Minibinder variants against a DUF985 domain-containing protein

Target sequence: MSKASSTPINPDQLIGKLGLQPHPEGGHFRETFRDNPPEGQQRASSTAIYYLLKAGERSHWHRVDATEVWHWYAGDPLRLSIAANDEDTPEHMTLGPNISAGERPQGIVRKDEWQAAEPLGAWTLVGCTVAPGFDFAGFELAPKDWQPGTTTK

Starting binder sequence: ESPAEFFSRAGDFLKDVATTPEEVKALREAMYAFNAYANAVDEGGSPEERRRKLEEAIRALEEALSRLEGLSEERKREILEEAKSLLNQ

Folding the sequences together gives this model.
């Protein structure tokens, strides 16, 4: 049975149209907004990126020194994983449009919480906003084989 | 090859070379610097502003390359030479 009205979106077309670049942790992204700081201050008031993850790609465990909000925009649902401390078992939420099935389009990661993400299907496009703006001095990436809640070598 | 095509290809290659958090962080800084160039283009920035942003992206790429231990100095030089050639277009 053929579809009457639409063709599935090709994630590579989105990468091209949005000008996304490879993310070293996985996926493709682009910081599209950096709100210049007031005179005499060095940190942006906020930043925003697009972030696209395909099946098999993930945002590996990392933390930032500011609140980050993930905004689901398109594609399949995304699993967002959060741990408040190194020792905590991660809690998970599903970012997506199907509110009645328990999905939420928005997920909040508080300052210094560990976060990771992966698509639950073929691909997901999200936005990520950070306020105060993302700063490499406050960014920490975990070793590739590490995760919260268990000891890994 | 356009700057966007170069940085996409280089980023894809180099993400598999970077193994430590510090190496990954340096690559991320280079990609952020390229984003600033791409934004200047999209916002209609002057040729002088676009060139300045591209030069900054190339310097950030050079810094990221200098930290990579899993890549020969010859290959680093080749990648950097390709990046610098973007300024002659």

All structures here were computed rather than measured, so every effect on binding is a prediction.

Variant 1. A38W, in binder helix 2, was far less likely to bind than the starting sequence, by the model. Alanine had only grazed target R30. Tryptophan lay against target L18, G19 and R30, but the binder shifted, losing helix 1 contacts with target Q21 and P24. The large ring probably did not fit the original pose. The starting sequence remained the working design.

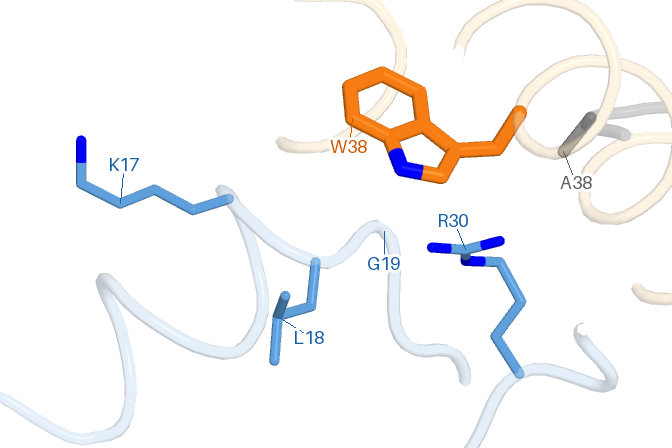
A38W beside target L18, G19 and R30, with the old side chain in gray, the new one in orange and target residues in blue. Only one of the repeated predictions is pictured each time, with dashes for its possible hydrogen bonds; the discussion ignores those that don't recur across predictions.

Variant 2. N39M, in helix 2, made predicted binding much less likely. Asparagine had hydrogen-bonded to target R30 and the backbone of target E31. Methionine rested against target E31, T32 and F33, but that packing apparently could not replace the polar bonds.

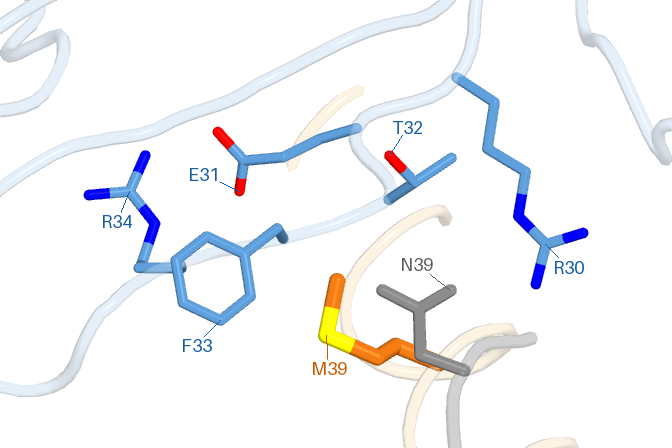
N39M beside target R30, E31, T32 and F33.

Variant 3. With F7L, in helix 1, the model rated the design less likely to bind. Leucine packed against target Q21, which phenylalanine had only brushed. However, binder A4, M31 and F34 all lost their hold on that glutamine, which may have outweighed new contacts elsewhere.

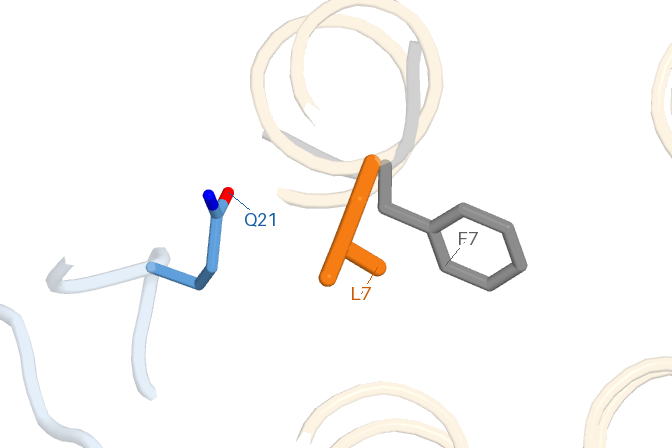
F7L next to target Q21.

Variant 4. D42W, in helix 2, was predicted to be far less likely to bind. Aspartate had formed a salt bridge with target R30, which neutral tryptophan cannot do. The variant could not be placed reliably on the target, so its contacts were unknown.

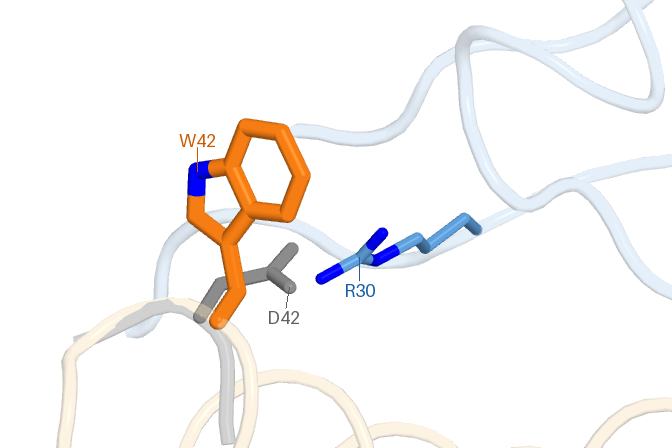
D42W near target R30, with the variant overlaid on the earlier design's pose.

Variant 5. D12Y, in helix 1, sharply lowered the modeled likelihood of binding. Tyrosine kept aspartate's contact with target P22 and also reached target H28, but the binder moved. Binder A4 and S8 lost their backbone hydrogen bonds to target Q21 as helix 1 formed different ones, suggesting that the added bulk displaced the helix.

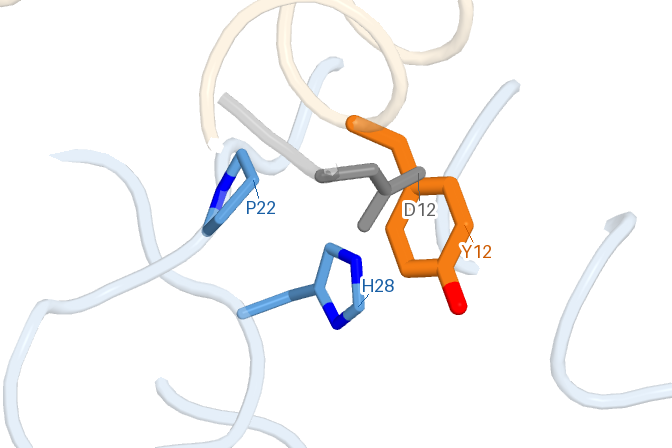
D12Y with target P22 and H28.

Variant 6. E29K+G45A was more likely to bind, by the model, and became the working design. In helix 2, lysine lay against target F136 as glutamate had, while loop position 45 had no lasting target contact before or after. Binder P21 gained a contact with target P143. These small differences did not clearly explain the gain, and neither mutation was tested alone.

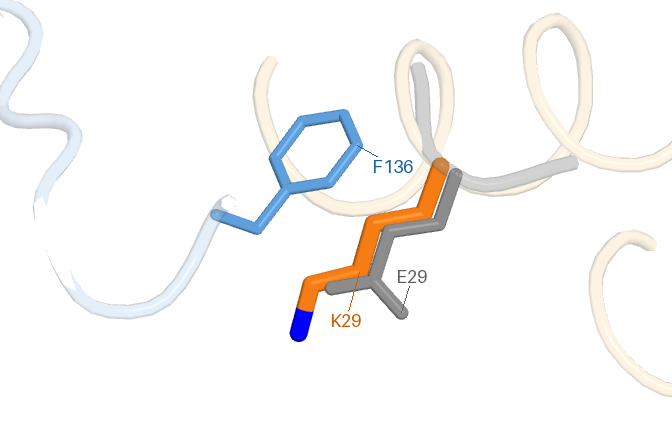
E29K next to target F136.

Variant 7. K15I+N35Y left the design far less likely to bind in the prediction. In helix 1, K15 had rested on target P24; in helix 2, N35 had touched target R30 and hydrogen-bonded to the backbone of target E31. No dependable pose emerged. Tyrosine may have been too large to keep that bond, but either mutation could have been responsible.

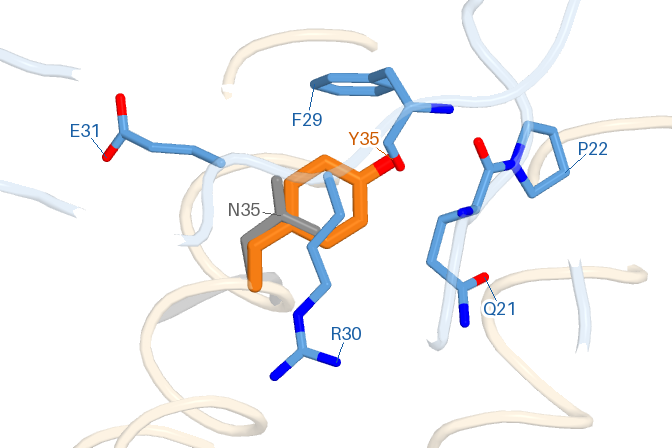
N35Y near target F29, R30 and E31, with the variant superimposed on the earlier design's pose.

Variant 8. For D42Y, computed binding was much less likely. The salt bridge to target R30 gave way to a glancing contact, and binder S8 and M31 lost contacts with target Q21. Together with D42W, this suggested that the position needed a negative charge opposite the arginine, had little room for a ring, or both.

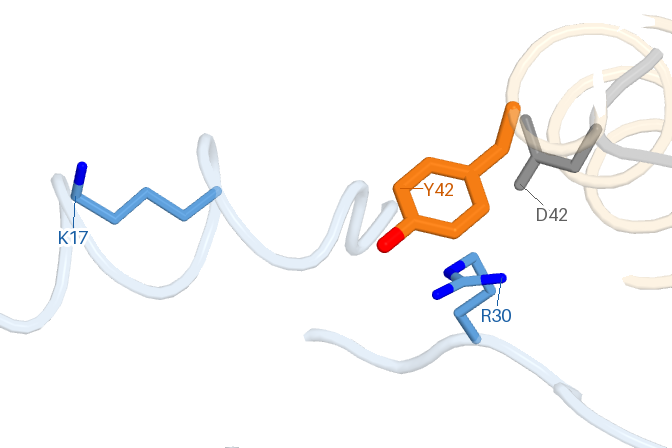
D42Y with target K17 and R30.

Variant 9. The model judged Y32A, in helix 2, far less likely to bind. Tyrosine had nestled among target F29, E31, F134 and F136. Alanine made no consistent contact, and the binder changed position, probably because a methyl group could not fill this largely aromatic patch.

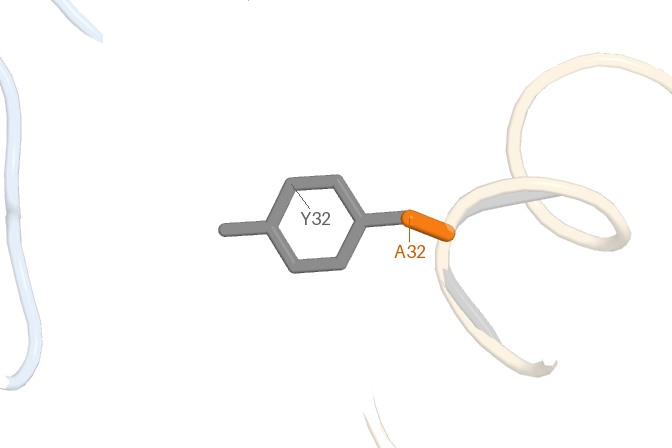
Y32A with the old binder overlaid on the new pose and no target residue near enough to draw.

Variant 10. F34Q, in helix 2, reduced the predicted likelihood of binding. The phenyl ring had leaned on target Q21, whereas the new glutamine found no steady partner, and binder N39 lost touch with target T32. A broad, rigid ring seemed to suit this spot better than a flexible amide.

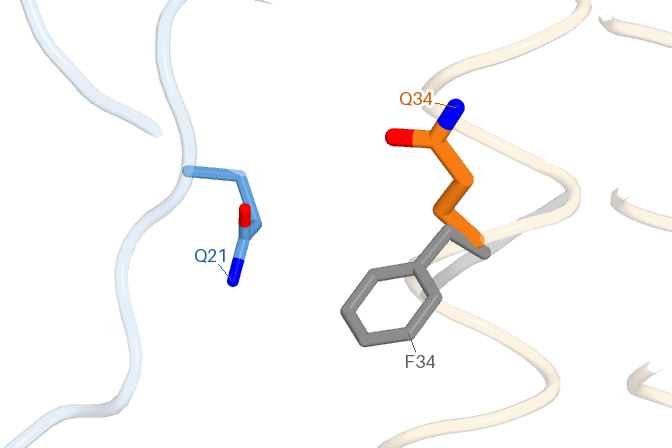
F34Q next to target Q21.

Variant 11. S8L, in helix 1, was far less likely to bind, according to the model. Leucine kept the backbone hydrogen bond to target Q21 and added packing against target I15 and P22. Yet binder P21 parted from target L141 and P143, and binder M31 from target Q21. Extra bulk here may have loosened the fit elsewhere.

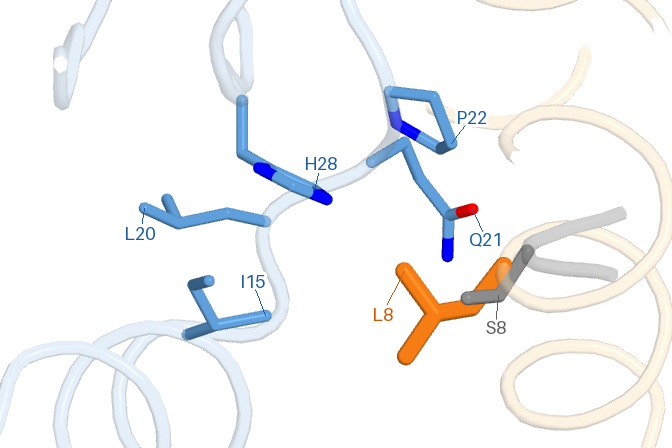
S8L among target I15, Q21, P22 and H28.

Variant 12. A38Q made binding more likely in the model and joined the working design. Where alanine had scarcely reached target R30, glutamine packed against it and hydrogen-bonded to the backbone of target G19. Unlike tryptophan, this slender polar side chain apparently spanned the gap without moving the binder.

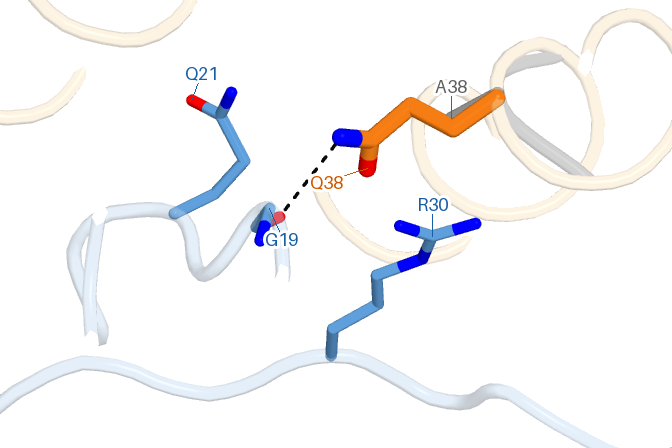
A38Q with target G19, Q21 and R30.

Variant 13. With K15L+N35D, predicted binding became far less likely. Leucine still touched target P24, and aspartate retained the contact with target R30 and the hydrogen bond to target E31. Elsewhere, binder A4 lost its bond to target Q21 and binder L27 left target P24, while other contacts formed. The contacts did not readily explain so large a drop, and the two mutations' effects could not be separated.

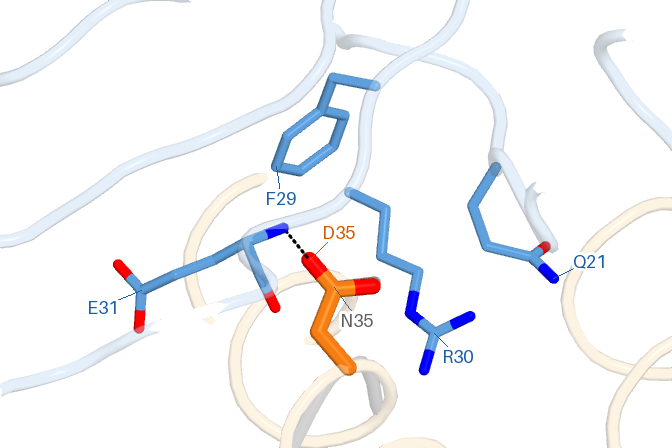
N35D beside target F29, R30 and E31.

Variant 14. R28L, in helix 2, was more likely to bind, by the model, and was carried forward. Leucine kept arginine's contacts with target H23, P24, F136 and F139 and added target F29. Arginine's initial salt bridge to target E25 was already absent from the working design. A nonpolar side chain probably suited these rings better than an unpaired charge.

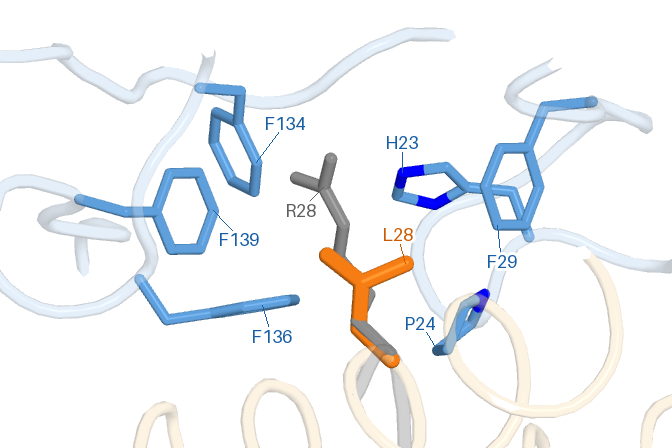
R28L among target H23, P24, F29, F136 and F139.

Variant 15. Y32M left the modeled likelihood of binding about the same, and the working design kept tyrosine. Methionine covered the same target residues, F29, E31, F134 and F136, although binder K25 lost its contacts with target F136. Set beside Y32A, this suggested that filling the patch mattered more than having an aromatic ring.

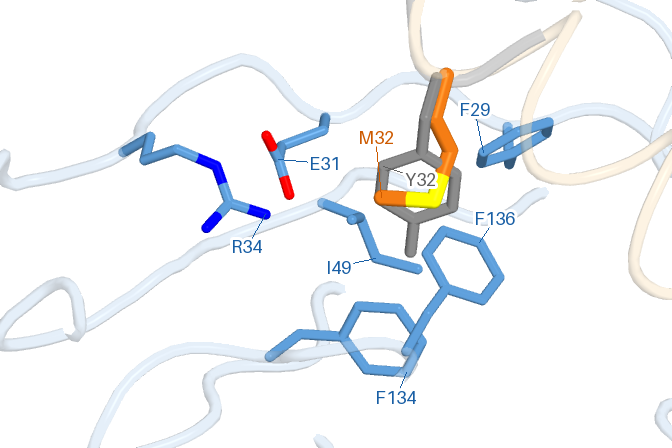
Y32M among target F29, E31, F134 and F136.

The best design overall was variant 14, carrying R28L+E29K+A38Q+G45A. It had a confidently modeled interface and was predicted to be far more likely to bind than the starting binder.

Final binder sequence: ESPAEFFSRAGDFLKDVATTPEEVKALLKAMYAFNAYQNAVDEGASPEERRRKLEEAIRALEEALSRLEGLSEERKREILEEAKSLLNQ

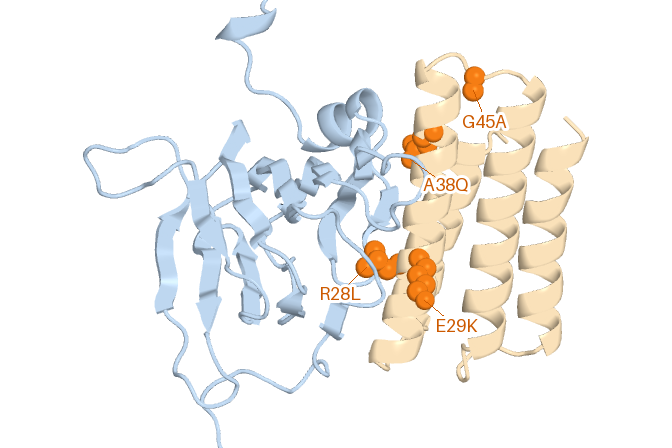
The final complex, with the target in pale blue, the binder in pale orange and side chains that differ from the start as orange spheres.

For this target, the predictions favored a binder whose helix 2 covered the phenylalanine-rich surface with sizeable, largely nonpolar side chains: leucine at 28 and tyrosine or methionine at 32, facing target F29, F134, F136 and F139. Phenylalanine at binder position 34 was preferred to glutamine against target Q21. Farther along the helix, they favored polar partners for target R30 and the nearby backbone: glutamine at 38, asparagine at 39 and aspartate at 42. Binder K29 and A45 were supported only as a pair, as was keeping binder K15 and N35.

The predictions argued against large rings at binder positions 38 and 42, methionine at 39 and alanine at 32. In helix 1, they favored keeping F7 and the short S8 and D12 along target Q21 and P22, since substitutions that added local packing there came with lost contacts elsewhere.